An arginine stands out from a helical surface of glutamyl-tRNA amidotransferase, the target here, with greasy side chains and other charged residues around it. The binder is a helical miniprotein of 70 residues.

Target sequence: MNLTEQINIDIKNAMLAKDAAKLAALRAVKAELLLEASKGGNAEITEEVGQKLVMKLVKQRKDALEIYLTQKRQDLADVEQFQIDVLNTYLPKQMDEAEIRVAVKEIIVQTGASSPSDMGKVMGVATAKLAGKADGKIISAIVKEELAK

Starting binder: SPEQKALDQVAIARLTTELHGKLADVNANVSDGAEARRQKEAIIGYLVPQIDPLELAVDLQEEKERRARQ

A model of the two together, with the target as the first chain:
Amino acid sequence: MNLTEQINIDIKNAMLAKDAAKLAALRAVKAELLLEASKGGNAEITEEVGQKLVMKLVKQRKDALEIYLTQKRQDLADVEQFQIDVLNTYLPKQMDEAEIRVAVKEIIVQTGASSPSDMGKVMGVATAKLAGKADGKIISAIVKEELAK
Amino acid sequence: SPEQKALDQVAIARLTTELHGKLADVNANVSDGAEARRQKEAIIGYLVPQIDPLELAVDLQEEKERRARQ
Repeated sequence: MNLTEQINIDIKNAMLAKDAAKLAALRAVKAELLLEASKGGNAEITEEVGQKLVMKLVKQRKDALEIYLTQKRQDLADVEQFQIDVLNTYLPKQMDEAEIRVAVKEIIVQTGASSPSDMGKVMGVATAKLAGKADGKIISAIVKEELAK
Repeated sequence: SPEQKALDQVAIARLTTELHGKLADVNANVSDGAEARRQKEAIIGYLVPQIDPLELAVDLQEEKERRARQ
């Protein structure tokens, strides 16, 4: 079942359950799928493109979440977190921080990186290997930490 | 009813065309990502709640028609 079909089914179920908060997240995905479908002249959206669309929506909400937490607006942060949780159900299992750190250490060895000046080299490889499985901000933070040792 | 399904399908087509046009306009005219998100959320919040119930009603009528053929 492709992402478009799954989203439409989940919207139907959320309407029947009267789950307005979940509908808000699902409708954001529906809108992005509509826009993406028009780019390829009605080409079906591949699993890879669909994952990228959902990851973009998650990143937007994580960026807003960070701002709201810094502003001590927990009420707004909770809304963003809930939508992130809904969206994550459409993505492959995400790596936790410990898993990302292990992968980054292996990449540092593989690339021969030894200092913060090598961050660009490490990030290029890490982004490619961890695409779809980890947040780029978390990858970046961990790479910085590991290269500063 | 079949008659109501046909009216709902016309409404879905019109609303979907409006939704696509408004979202595409935001993408074409708004370069700042946070502002584009804000504008798209307003459009989605206004139009998609009008579309989804119509699509549900059409789906239910089609299921009724499919069962009647068995």

All structures and outcomes here come from computer prediction, and none from experiment. Each mutant carries one replacement and is compared with the reference, the best design so far.

Ile51, in the binder's second helix, only grazes the target's Lys30. If Ile51Met were built, would it be expected to outdo the reference? Probably not; it falls short. Methionine brushes target Leu34 instead, while binder Leu19 loses its hold on that residue, so the longer chain may disturb its neighbours' packing.

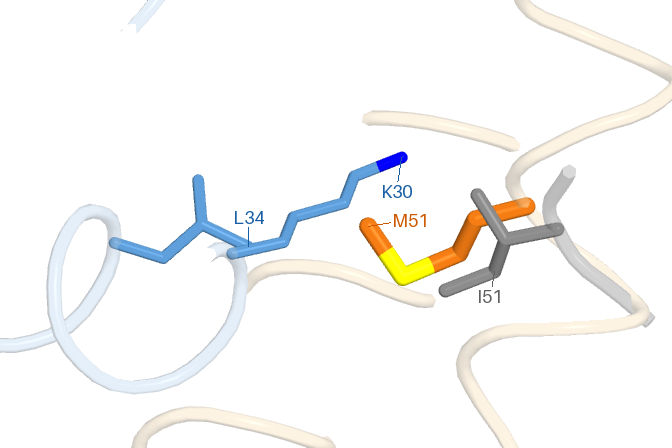
Ile51Met beside target Lys30 and Leu34, with the old side chain gray, the new one orange and target residues blue. Throughout, dashed lines are the polar contacts of just the one model drawn; the description keeps to bonds found in a majority of the models.

Leu7, in the binder's first helix, makes no lasting contact with the target. True or false: Leu7Ala is predicted to bind less tightly than the reference? False; it binds more tightly in the model, and is carried forward. Alanine does not reach the target either. Binder Lys40 is no longer near the target's like-charged Lys56, but any link is indirect and the gain remains unexplained.

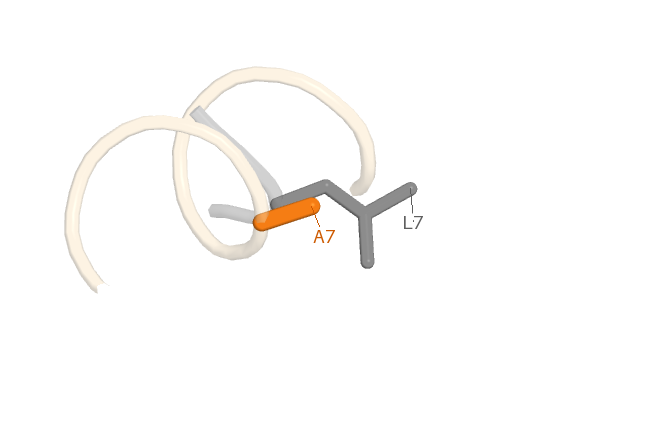
Leu7Ala, with no target residue near enough to draw.

Further along that helix, Asn27 just reaches the target's Leu35. Suppose Asn27Trp were present: would the modelled binder be poorer? Yes, far poorer. No reliable bound arrangement emerges, perhaps because this edge of the interface cannot accommodate a large ring.

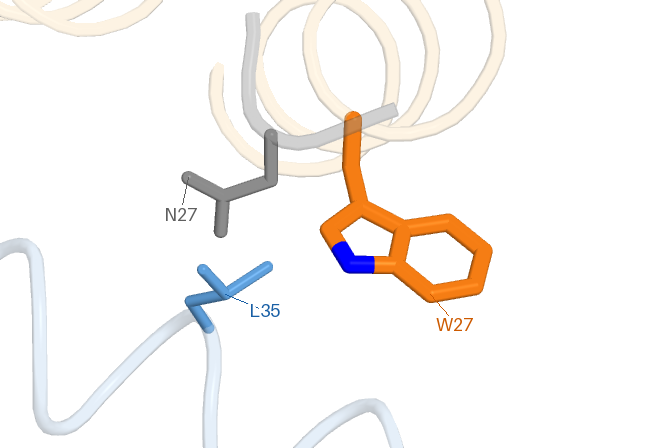
Asn27Trp with target Leu35.

The binder's Thr16 rests against the target's Leu34. What does Thr16Trp do to predicted binding? It becomes much weaker. Tryptophan lies against both Leu34 and Lys30 of the target, but binder His20 loses target Leu35. The added bulk may prop the first helix away from a closer fit.

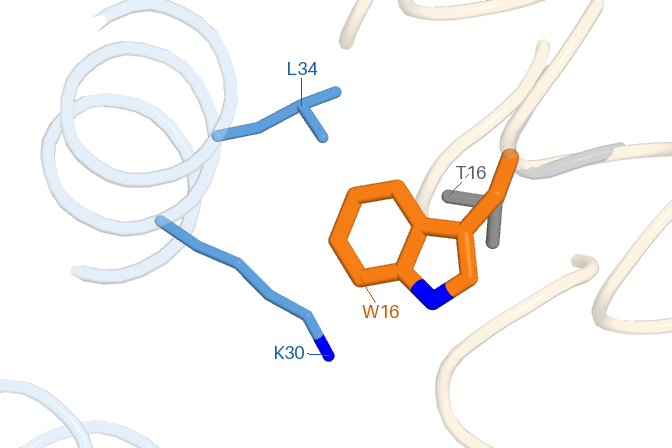
Thr16Trp with target Lys30 and Leu34.

Binder Asn27 still lightly touches target Leu35. Would an Asn27Asp mutant be expected to beat the reference? Most likely, yes, and it becomes the new reference. Aspartate skims target Ser38 as the binder repositions. Binder Arg37 gains a salt bridge to target Glu32 and contact with Leu35, though it also nears Lys56, while binder Thr16 and His20 leave target Leu34. A small acid may suit this edge where tryptophan does not, with the benefit probably arising through the rearrangement.

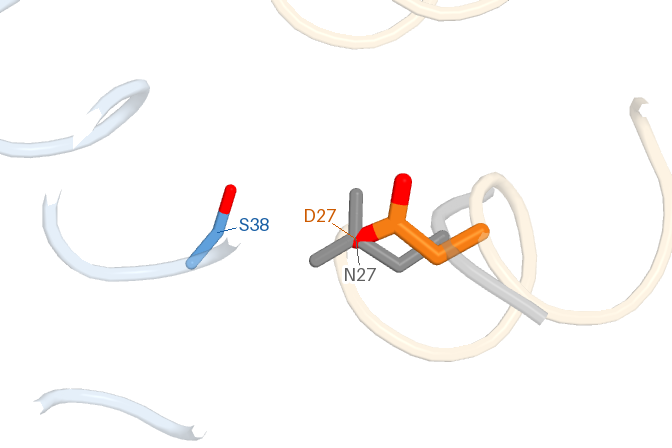
Asn27Asp with target Ser38.

Arg37, in the binder's second helix, now pairs with the target's Glu32, leans on Leu35 and lies near Lys56. True or false: Arg37His loosens predicted binding? True, and greatly. Histidine keeps only the Leu35 contact. Shorter and mostly uncharged, it apparently cannot stand in for arginine opposite an acid.

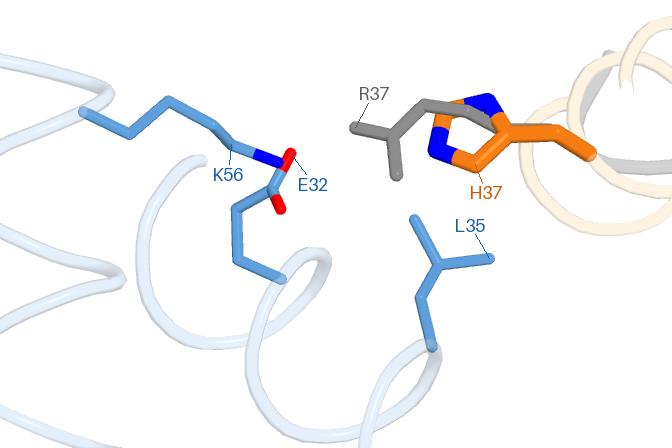
Arg37His with target Glu32, Leu35 and Lys56.

The binder's Glu55 makes glancing contact with target Lys12 and Lys30. With Glu55Asp in place, would the binder be predicted to do worse? Yes, much worse. Aspartate forms a salt bridge to Lys30, but the binder moves and its Arg37 loses target Glu32 and Leu35. The shorter acid may buy its ion pair at the expense of the overall fit.

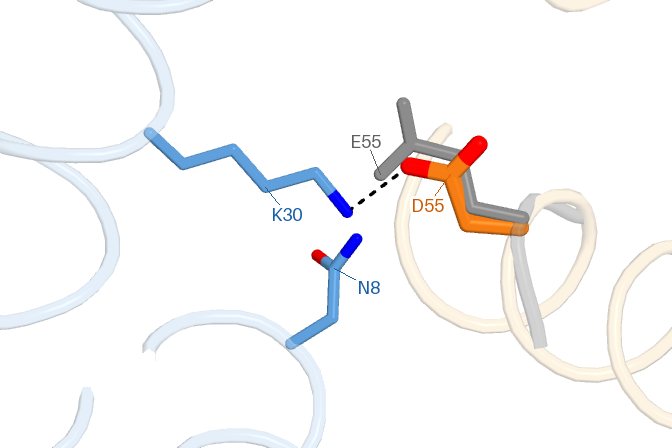
Glu55Asp with target Asn8 and Lys30.

Binder Arg37 bridges to target Glu32, beside Leu35 and Lys56. What consequence does Arg37Tyr have for computed binding? It weakens sharply. In a shifted complex, tyrosine lies against the target's Gln60, Arg61, Ala64 and Glu80, hydrogen bonding to the last, while binder Lys40 loses target Leu35 and Ser38. A broad neutral contact seems a poor substitute for a positive charge.

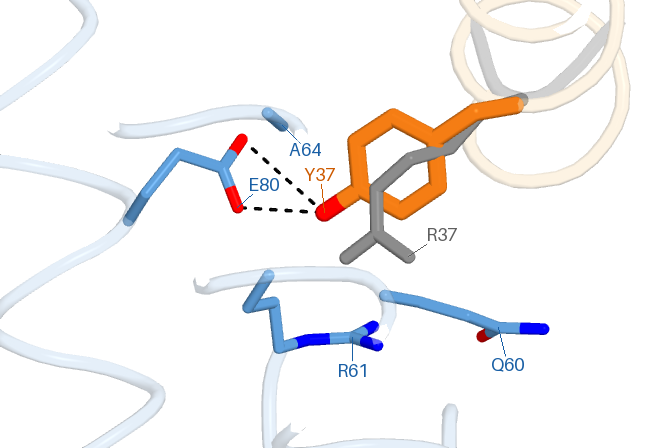
Arg37Tyr with target Gln60, Arg61, Ala64 and Glu80.

Leu23, in the binder's first helix, sits against the target's Ser38. Were Leu23His made, should we expect it to surpass the reference? Probably not; it falls far behind. Histidine meets target Leu35, the binder resettles, and its Arg37 loses the bridge to target Glu32. A polar ring is plausibly a worse partner than leucine for this greasy stretch.

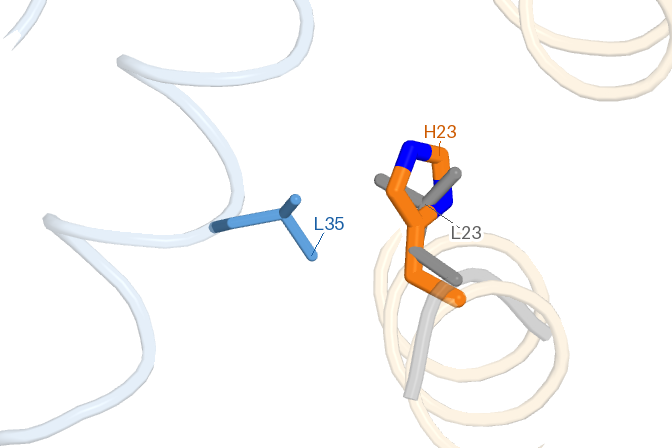
Leu23His with target Leu35.

The binder's Pro49 nestles against the target's Arg27, the arginine we began with. True or false: Pro49Phe binds less tightly in the model? True, by a wide margin. Phenylalanine hardly reaches Arg27. Proline's compact ring, or the backbone shape it imposes, may be what makes the contact snug.

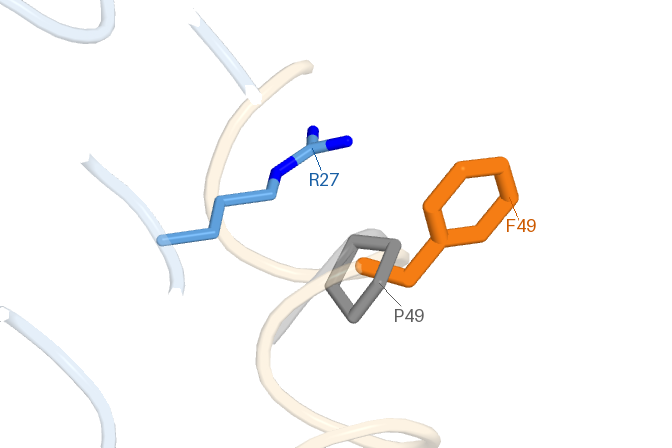
Pro49Phe with target Arg27.

Suppose that same proline, resting on target Arg27, underwent Pro49Gln instead. Would the predicted binder be poorer? Yes, plainly so. Glutamine also keeps only a faint contact with Arg27, and binder Glu41 takes over from Arg37 against target Leu35. With aromatic and polar replacements both losing, proline's own shape seems to matter.

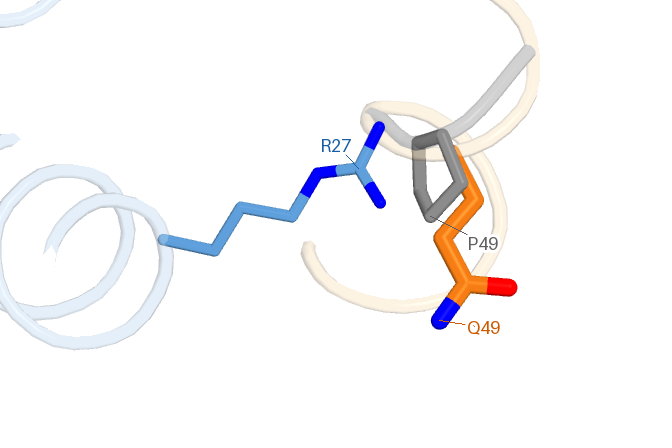
Pro49Gln with target Arg27.

Another binder proline, Pro53, lies on the target's Met15. How does Pro53Phe affect modelled binding? It becomes weaker. Phenylalanine only skims Met15, and the binder shifts, parting its Arg37 from target Glu32. A larger hydrophobic group evidently need not fit a hydrophobic partner better.

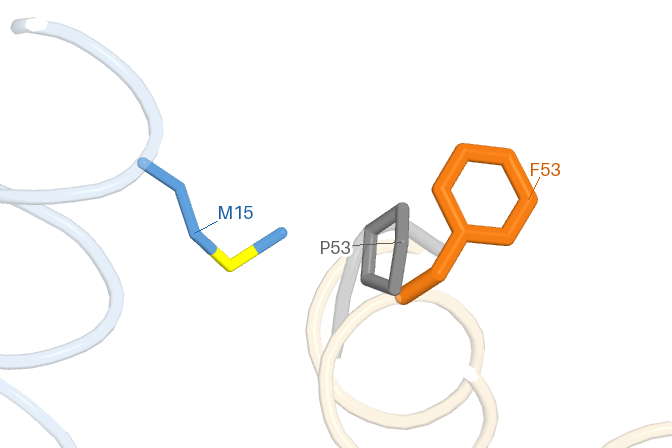
Pro53Phe with target Met15.

The binder's Asp52 forms salt bridges with target Arg27 and Lys30 while touching Ile11 and Met15. Assuming Asp52Gln were built, would it be expected to beat the reference? Probably not; it falls well short. Of those partners, glutamine keeps only Ile11, and the binder slips to a position where its Arg37 also loses target Glu32. The negative charge probably anchors this helix to the basic pair.

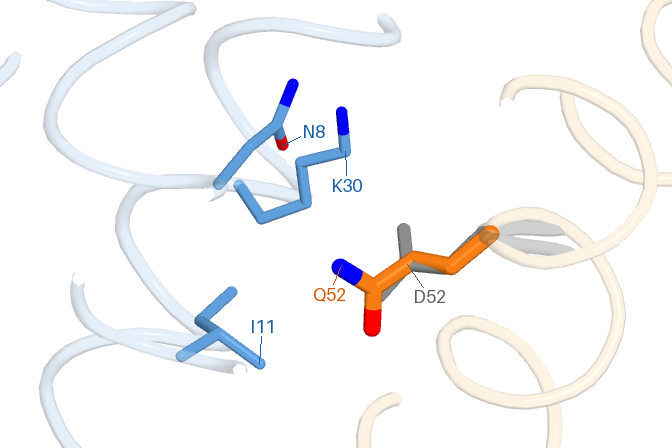
Asp52Gln with target Asn8, Ile11 and Lys30.

Val48, in the binder's second helix, presses on the target's Lys30. True or false: Val48Ala lowers predicted affinity? False; it raises it, and this mutant becomes the reference. Alanine settles against target Arg27 and the binder moves. Its Thr16 and His20 regain target Leu34, His20 also meets Leu35, and Arg37 leaves target Glu32. Trimming the branched side chain may let both helices seat more closely.

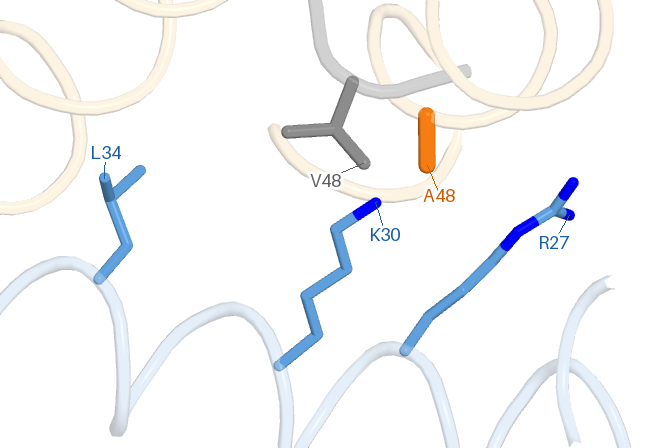
Val48Ala with target Arg27, Lys30 and Leu34.

Binder Arg37 now pairs with the target's Glu80 and lies against Arg61 despite their shared charge. Suppose Arg37Ala were present: would the modelled binder suffer? Yes, severely. Alanine merely brushes target Leu35, and as the binder shifts, its Thr16, Leu19 and His20 all lose target Leu34. As with histidine and tyrosine, the likely cost is the loss of a long, positive side chain that can reach an acid.

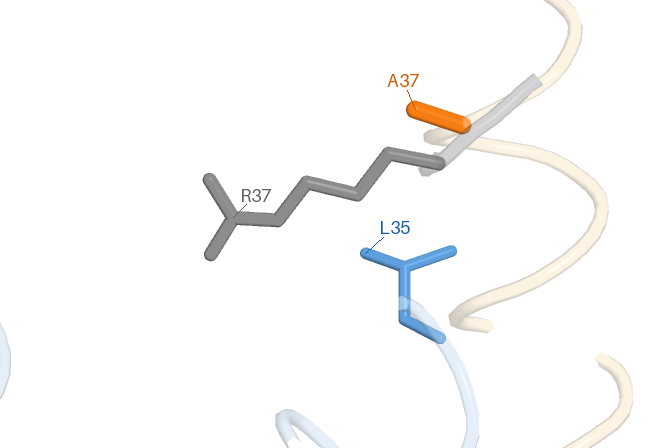
Arg37Ala with target Leu35.

The binder's His20 contacts target Leu34, Leu35 and Ser38, hydrogen bonding to the serine. What does His20Leu mean for predicted binding? It is essentially unchanged, and the reference stays. Leucine keeps both target leucines but gives up Ser38, and binder Thr16 and Leu19 lose Leu34. A better hydrophobic match may offset those losses.

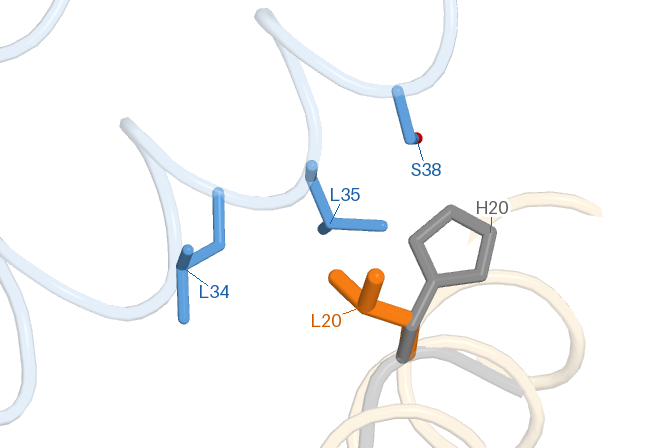
His20Leu with target Leu34, Leu35 and Ser38.

Binder Asp52 still holds target Arg27 and Lys30, next to Ile11 and Met15. Would an Asp52Trp mutant be expected to improve on the reference? Probably not; it does far worse. No dependable complex is predicted. Like glutamine, tryptophan removes the charge, and its bulk probably adds to the trouble.

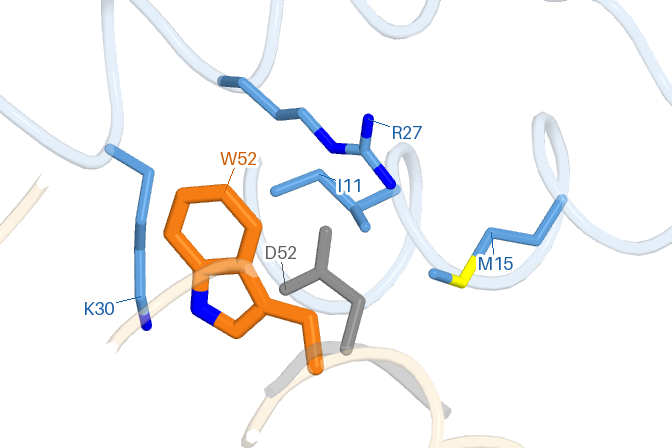
Asp52Trp with target Ile11, Met15, Arg27 and Lys30.

The best design overall carries Leu7Ala, Asn27Asp and Val48Ala. Its interface is modelled with confidence, and it is predicted to bind far better than the starting binder.

Final binder: SPEQKAADQVAIARLTTELHGKLADVDANVSDGAEARRQKEAIIGYLAPQIDPLELAVDLQEEKERRARQ

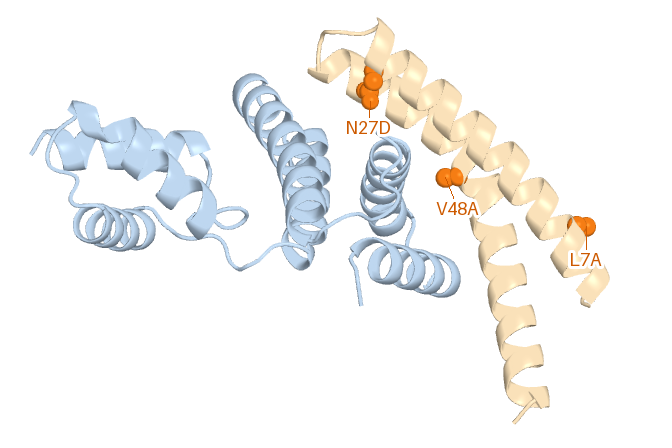
The final complex, with the target pale blue, the binder pale orange and side chains that differ from the start as orange spheres.

For this target, the predictions favor acids facing the basic patch: binder Asp52 between target Arg27 and Lys30, and the longer Glu55 beside Lys30. Around them they favor compact side chains, with Ala48 and Pro49 against target Arg27 and Pro53 against Met15. They also favor arginine at binder position 37, within reach of target Glu80 or Glu32. The final model adds salt bridges from binder Lys40, Glu41 and Asp59 to target Glu32, Arg61 and Lys12 respectively, though those positions are untested.

On the first helix, the predictions favor modestly sized residues over the target's Ala31, Leu34 and Leu35: binder Thr16, Leu19, Leu23 and either histidine or leucine at 20, with aspartate at 27 and alanine at the distant position 7. They disfavor bulky rings at binder positions 16, 27, 49, 52 and 53, histidine at 23, methionine at 51, a shortened acid at 55, and any loss of charge at 37 or 52.